# Reshaping a helical minibinder against a Streptomyces TIR domain

The target was a TIR domain-containing protein from Streptomyces: MSRPRVFISFQIKDSWAREFFLEGVREIPGDFEIVDHSIRYPFDSGWKDKCRPRIADTHGTVVLVGATTFASAPVSWEIQQTLLQGNELIGIQVQDGEIYRIPDNLSRRNVMRWDFVRLSSLISAWV

The starting binder was a 67-residue helical design: MSEVERFARRLEEVIERLKRRGNPEGLEDFRFFAADFRVVEDVEGDDIFLNEYRAQFEAMKRSYLRR

The predicted pose of the binder on its target:
């Protein structure tokens, strides 16, 4: 059984949520692993040219939804690339007690709160 | 001028420089970065924690502004 390959989409100001996600997933017992293919910003050939193949090489994208994520052009572009590849999507409302507006191209039915057991189960099913 | 305002000015200056030079890949990437920063600036103002934004800005400059 191959390990899930995950792209993580987030705004720079929400980098804490990326760290929290990775730490939380690592603490779940079992053989579950996530290979992090997220690319922080760009190189000589342009960000989109680097991100497109990375997104295509993953089973799905986890979108970390903060207060301003709905208006983030980079996040919306990453979601669109995930959809174009036919890959999986999960959104996470990152702040307890908040329900932030989500990007227009992210389905509400794919958005959840922090639940690492459920996340592990959902992401494992992507393989 | 606040540190956030100064950073925003520097970002605009780089975008204008890229427009004049005709560097479309760099211009597109800096416009995405700037649009994202402006969205956060509209909400957080001078409370933005600039460290990661500065690091990303400098890395992008190294990639697209080779001097």
């Amino acid at each position: 059984m191959s390990r899930p390959r995950v792209f993580i989409s987030f705004q720079i100001k929400d980098s804490w949520a990326r760290e929290f996600f990775l730490e939380g997933v690592r603490e779940i017992p079992g053989d579950f692993e996530i290979v992090d293919h997220s690319i922080r910003y760009p190189f000589d050939s342009g960000w989109k040219d680097k991100c497109r193949p990375r997104i295509a090489d993953t089973h799905g994208t986890v979108v970390l939804v903060g207060a301003t994520t709905f208006a983030s052009a980079p996040v919306s572009w990453e979601i669109q690339q995930t959809l174009l590849q036919g890959n999986e999507l999960i959104g996470i409302q990152v702040q307890d007690g908040e329900i932030y507006r989500i990007p227009d191209n992210l389905s509400r039915r794919n958005v959840m709160r922090w639940d690492f057991v459920r996340l592990s189960s959902l992401i494992s099913a992507w393989v | 001028m606040s540190e956030v305002e100064r950073f925003a000015r520097r970002l605009e200056e780089v975008i204008e420089r890229l427009k004049r030079r005709g560097n479309p890949e760099g211009l597109e990437d800096f416009r995405f970065f700037a649009a994202d920063f402006r969205v956060v600036e509209d909400v957080e103002g001078d409370d933005i924690f600039l460290n990661e934004y500065r690091a990303q800005f400098e890395a992008m400059k190294r990639s697209y502004l080779r001097r």

The site combined three stretches of the target: a loop carrying Gln11, Ile12 and Lys13, a loop running from Pro42 into a helix at Trp47 and Lys48, and the segment from Ala67 to Pro74. The binder faced them with helices 2 and 3.

None of these binders was made or assayed, so all structures and binding effects are predictions. Each variant was compared with the baseline, the best design up to that point.

## M60D and S63W

In helix 3, Met60 had no persistent target contact, and Ser63 grazed the target's Pro42, Phe43 and Asp44. The pair was predicted to impair binding, and no reliable pose emerged. An acid near the target's Asp44, or an indole crowding that loop, could have been responsible.

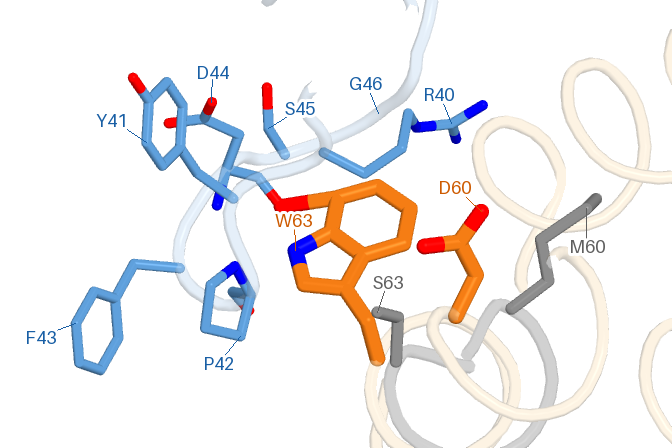
M60D and S63W beside target residues Arg40 to Gly46, with old side chains gray, new ones orange and the target's residues blue. Throughout, dashed lines are the polar contacts of just the one model drawn; the text goes by what most predictions agree on, which may be fewer bonds.

## F32M, Y53F and M60L

The binder's Phe32 lay against the target's Lys48 and Ala73, and Tyr53 against Ile12 and Lys13, while Met60 had no steady partner. The calculation strongly disfavored the variant and could not place it confidently. Conservative as the substitutions looked, they removed a ring and a hydroxyl from the interface, and their effects could not be separated.

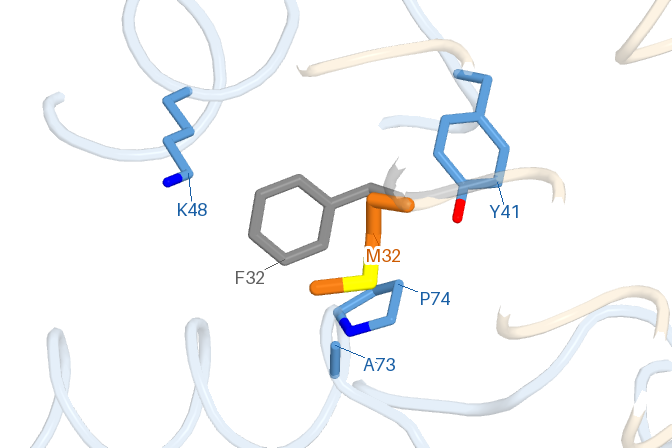
F32M, overlaid on the baseline pose, near the target's Tyr41, Lys48, Ala73 and Pro74.

## Q56Y and M60V

Gln56 rested on the target's Ile12 and Tyr41; Met60 again started without a lasting contact. This combination was predicted to diminish binding, leaving the pose uncertain. Tyrosine may have been too bulky for the glutamine's place, and β-branched valine generally suits a helix poorly.

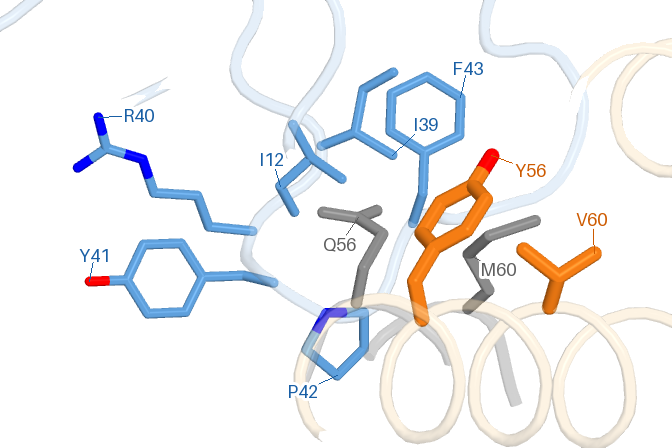
Q56Y and M60V near the target's Ile12 and Ile39 to Phe43.

## F32Y and D36N

Phe32 touched the target's Lys48 and Ala73. One turn along, Asp36 hydrogen-bonded to the target's Gln11 and Ser72 and lay against Pro74. The substitutions were predicted to be highly deleterious, with no dependable pose. Asparagine exchanges an acceptor oxygen for a donor group, which may have upset those bonds, though the new tyrosine hydroxyl could also have mattered.

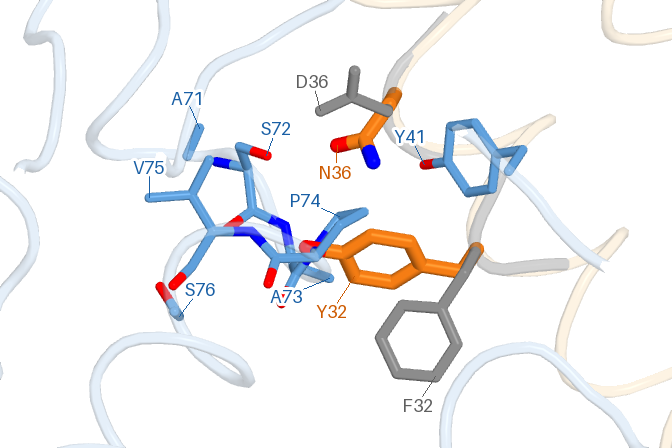
F32Y and D36N, overlaid on the baseline pose, near the target's Tyr41 and Ala71 to Ser76.

## F49Y, E52L and M60L

Of these three helix 3 residues, only Glu52 had a steady contact, a hydrogen bond to the target's Ser15. The variant was predicted to improve binding and became the baseline.

Tyr49 now lay against the target's Lys13, Leu52 against Ile12, and Leu60 against Phe43. The binder's Tyr53 also gained a hydrogen bond to the target's Lys13 backbone, while binder Asp29 traded its packing on Gly46 and Trp47 for a bond to the Gly46 backbone. Covering nonpolar surface on two loops probably outweighed the lost serine bond, although no single substitution could be credited.

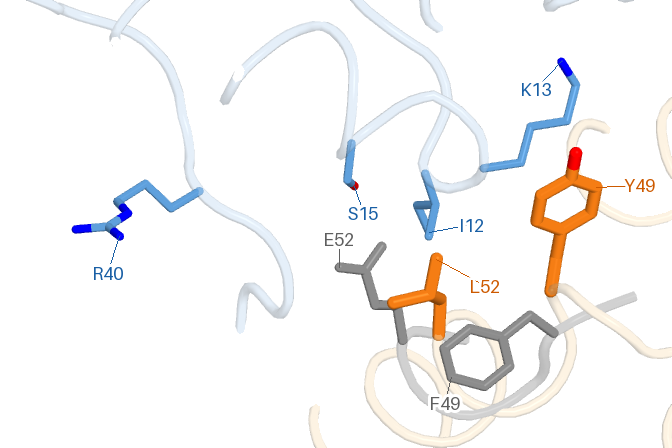
E52L and F49Y beside the target's Ile12, Lys13, Ser15 and Arg40.

## F32D and Q56M

In this baseline, Phe32 sat among the target's Trp47, Lys48, Ala73, Pro74 and Trp77. Gln56 touched Ile12, Pro42 and Phe43 and hydrogen-bonded to the Phe43 backbone. Replacing both was predicted to impair binding severely, and the pose became unreliable. Methionine could not reproduce the amide's hydrogen bonding, and aspartate may have been unsuited to the ring's largely nonpolar surroundings in this pose.

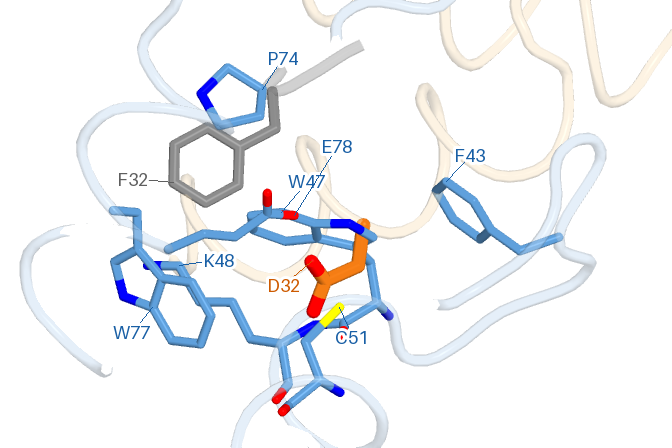
F32D, overlaid on the baseline pose, among the target's Phe43, Trp47, Lys48, Pro74 and Trp77.

## Y53S and S63N

Tyr53 covered the target's Ile12 and Lys13 and bonded to the Lys13 backbone; Ser63 bonded to the backbone of the target's Asp44. The calculation heavily disfavored the pair and found no convincing pose. Serine lacks tyrosine's surface and reach, and asparagine may have fitted poorly where a small hydroxyl had served.

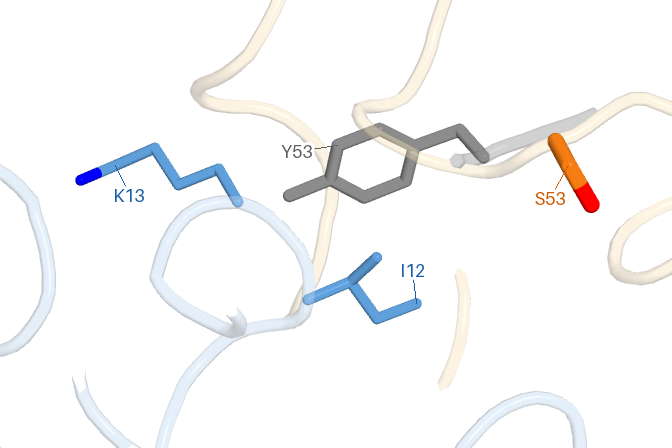
Y53S, overlaid on the baseline pose, beside the target's Ile12 and Lys13.

## Q56M and A59H

Gln56 still had its packing contacts and its bond to the target's Phe43 backbone, while Ala59 only brushed target residues Pro42 to Asp44. The variant was predicted to diminish binding sharply and could not be positioned with confidence. Q56M had now featured in two large predicted losses, casting suspicion on it without isolating it.

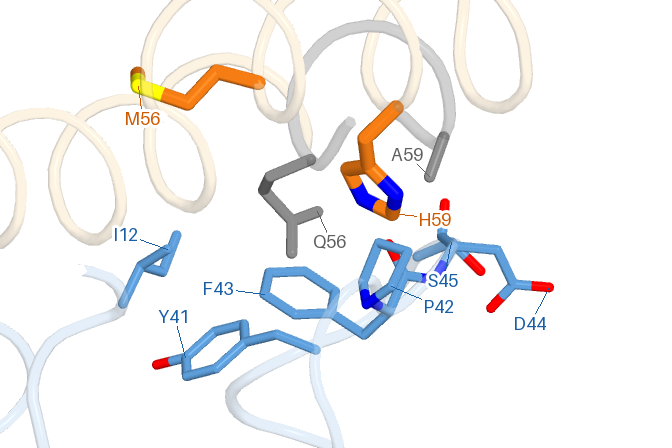
Q56M and A59H, overlaid on the baseline pose, near the target's Ile12 and Tyr41 to Ser45.

## D36E and A59H

Asp36 bonded to the target's Gln11 and Ser72, and Ala59 lay at the fringe of the target's Pro42 loop. These substitutions were predicted to boost binding and were carried forward.

Glu36 kept the Gln11 bond, though not the one to Ser72. His59 reached the target's Tyr41 and Asp44, hydrogen-bonding to the latter, so a longer polar side chain plausibly filled a gap. Helix 2 contacts also shifted: binder Glu25 took over the bond to the target's Gly46 backbone, and binder Phe32 left Trp47. Histidine was evidently acceptable here, which pointed further at Q56M in the previous variant.

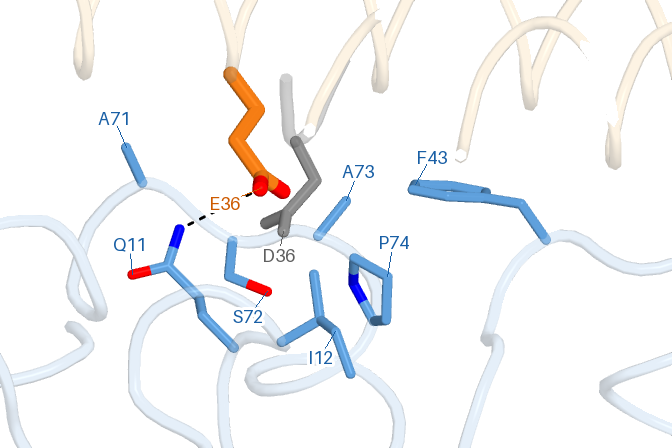
D36E near the target's Gln11, Ile12, Phe43 and Ala71 to Pro74.

## N23D and A55E

Neither Asn23, in a binder loop, nor Ala55, in helix 3, had a persistent target contact. The pair was predicted to be strongly deleterious. The new residues made no steady contacts either, so the interface did not explain the result. Extra negative charge on an already acidic binder was one possibility.

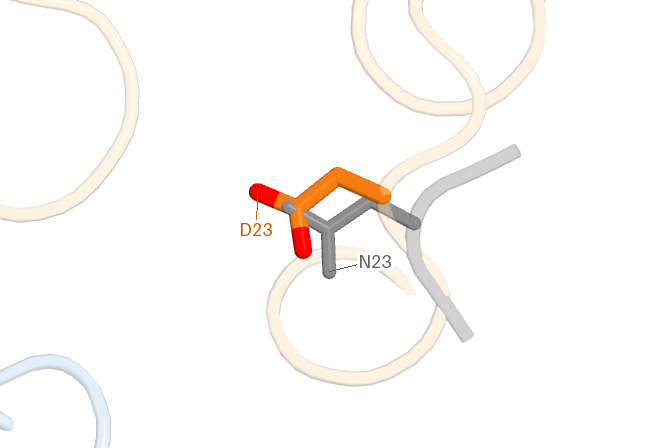
N23D, with no target residue close enough to be drawn.

## V4S and F32D

Val4, in helix 1, had no steady target contact, and Phe32 by now touched only the target's Phe43 and Ala73. The variant was favored by the calculation and became the baseline.

Ser4 stayed off the interface, Asp32 kept the Ala73 contact, and binder Asp29 lost a hydrogen bond to the target's Trp47. These contacts did not account for the gain. F32D may have been tolerated this time because the position had become less enclosed, or because Gln56 was retained.

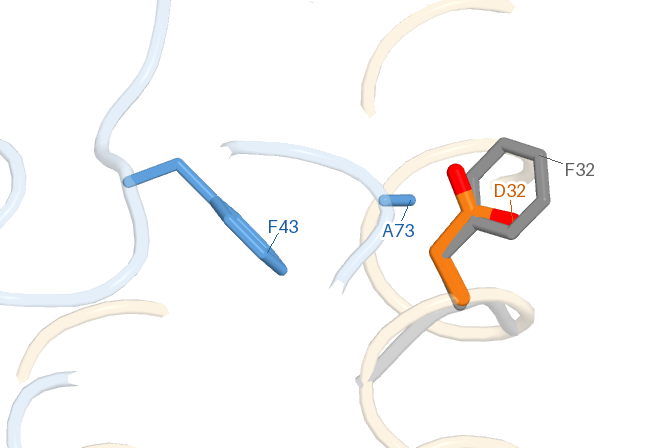
F32D beside the target's Phe43 and Ala73.

## A55E and Q56M

Ala55 had no lasting partner, and Gln56 now only skimmed the target's Ile12 and Pro42. The substitutions were predicted to impair binding greatly, with no trustworthy pose. Each had already appeared in disfavored variants, and such sparse contacts could not show which mattered.

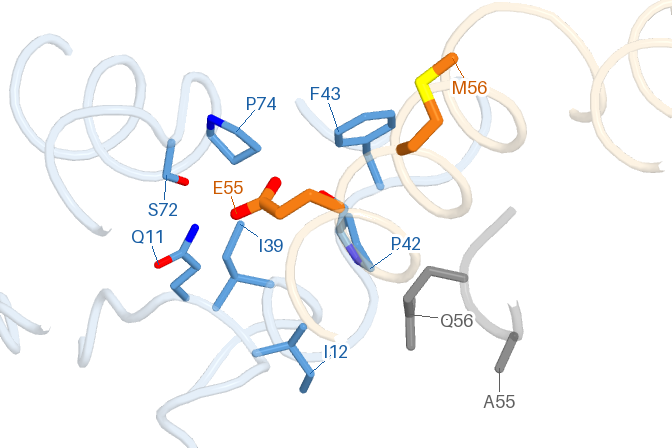
Q56M and A55E, overlaid on the baseline pose, near the target's Gln11, Ile12, Pro42 and Phe43.

## D32V and L52V

Asp32 touched the target's Ala73, and Leu52 covered Ile12 and Lys13. The variant was disfavored by the calculation. Val52 kept both partners, but Val32 contacted the target's Phe43 instead. The binder also lost its Glu28 salt bridge to the target's Lys48 and its packing on Ser72 and Phe70, suggesting that helix 2 had shifted slightly.

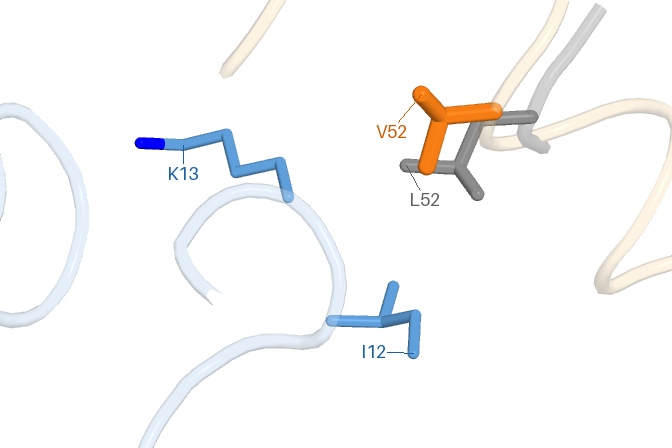
L52V beside the target's Ile12 and Lys13.

## E36S, V40E and Q56V

Glu36 bonded to the target's Gln11 and lay against Ser72, Val40 touched Lys13 and Thr68, and Gln56 grazed Ile12 and Pro42. Together the substitutions were predicted to diminish binding drastically, and no pose was secure. Serine was probably too short to reach Gln11, while glutamate put a charge into a nonpolar contact.

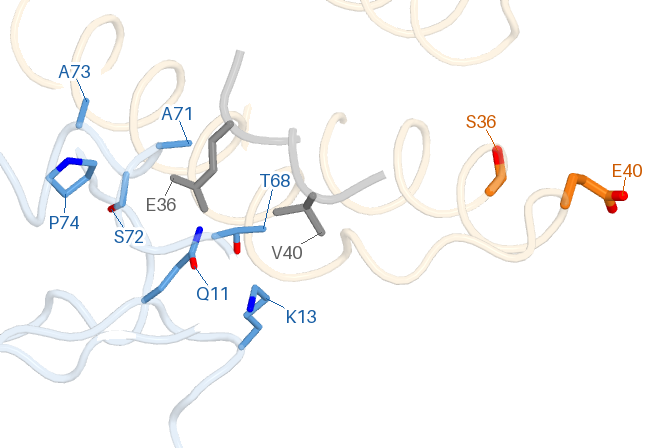
E36S and V40E, overlaid on the baseline pose, near the target's Gln11, Lys13, Thr68 and Ser72.

## V43L and E44W

The binder's Val43 rested on the target's Thr68, and its Glu44 formed a salt bridge with the target's Lys13. The calculation strongly disfavored this pair, leaving the binder's placement unresolved. Tryptophan could not preserve the charge pairing, and both larger side chains may have crowded the site.

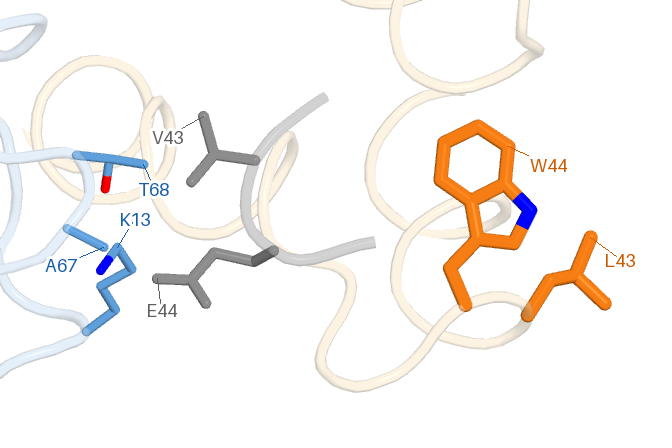
E44W and V43L, overlaid on the baseline pose, beside the target's Lys13, Ala67 and Thr68.

## E36L and V40A

Glu36 held its hydrogen bond to the target's Gln11, and Val40 bridged Lys13 and Thr68. The variant was predicted to be severely deleterious and yielded no credible pose. Leucine offered no hydrogen-bonding group, and alanine probably left a gap.

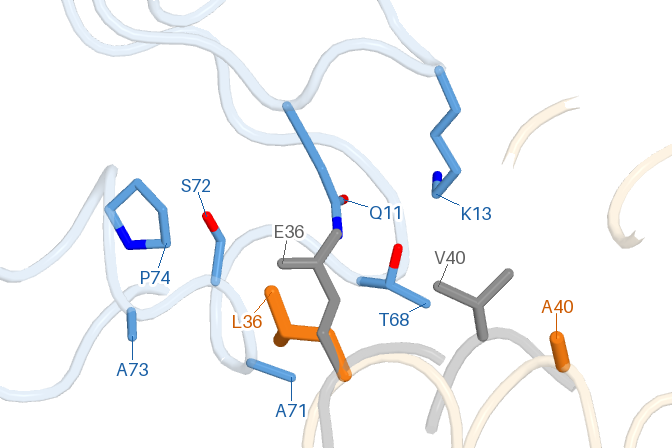
E36L and V40A, overlaid on the baseline pose, near the target's Gln11, Lys13, Thr68 and Ser72.

## The final design

The best design carried V4S, F32D, D36E, F49Y, E52L, A59H and M60L. It had a confidently modelled interface and was predicted to bind far better than the start.

Its sequence was: MSESERFARRLEEVIERLKRRGNPEGLEDFRDFAAEFRVVEDVEGDDIYLNLYRAQFEHLKRSYLRR

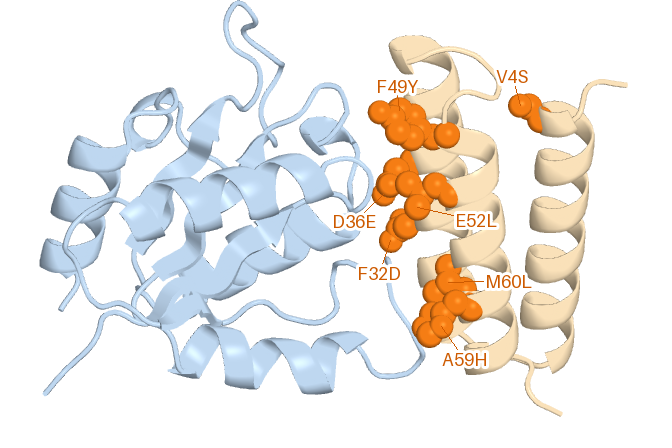
The final complex, with the target pale blue, the binder pale orange and side chains that differ from the start as orange spheres.

## What the target wanted

With every variant combining substitutions, preferences at single positions remained inferences. On helix 3, the predictions favored Tyr49 and Leu52 over the target's Ile12–Lys13 loop, Leu60 on the target's Phe43, and polar His59 and small Ser63 beside its Asp44.

On helix 2, they favored an acid at 36 to accept a hydrogen bond from the target's Gln11, and compact valines at 39, 40 and 43 around its Thr68. Glu28 and Glu44 paired with the target's Lys48 and Lys13, respectively. Binder position 32 depended on context and ultimately did not need a ring.

The predictions argued against neutralizing binder position 36 or 44, altering Val40, or placing glutamate at 55. They also favored leaving the binder's Tyr53 and Gln56 alone: every variant replacing either was disfavored, even when Gln56 appeared to make little contact.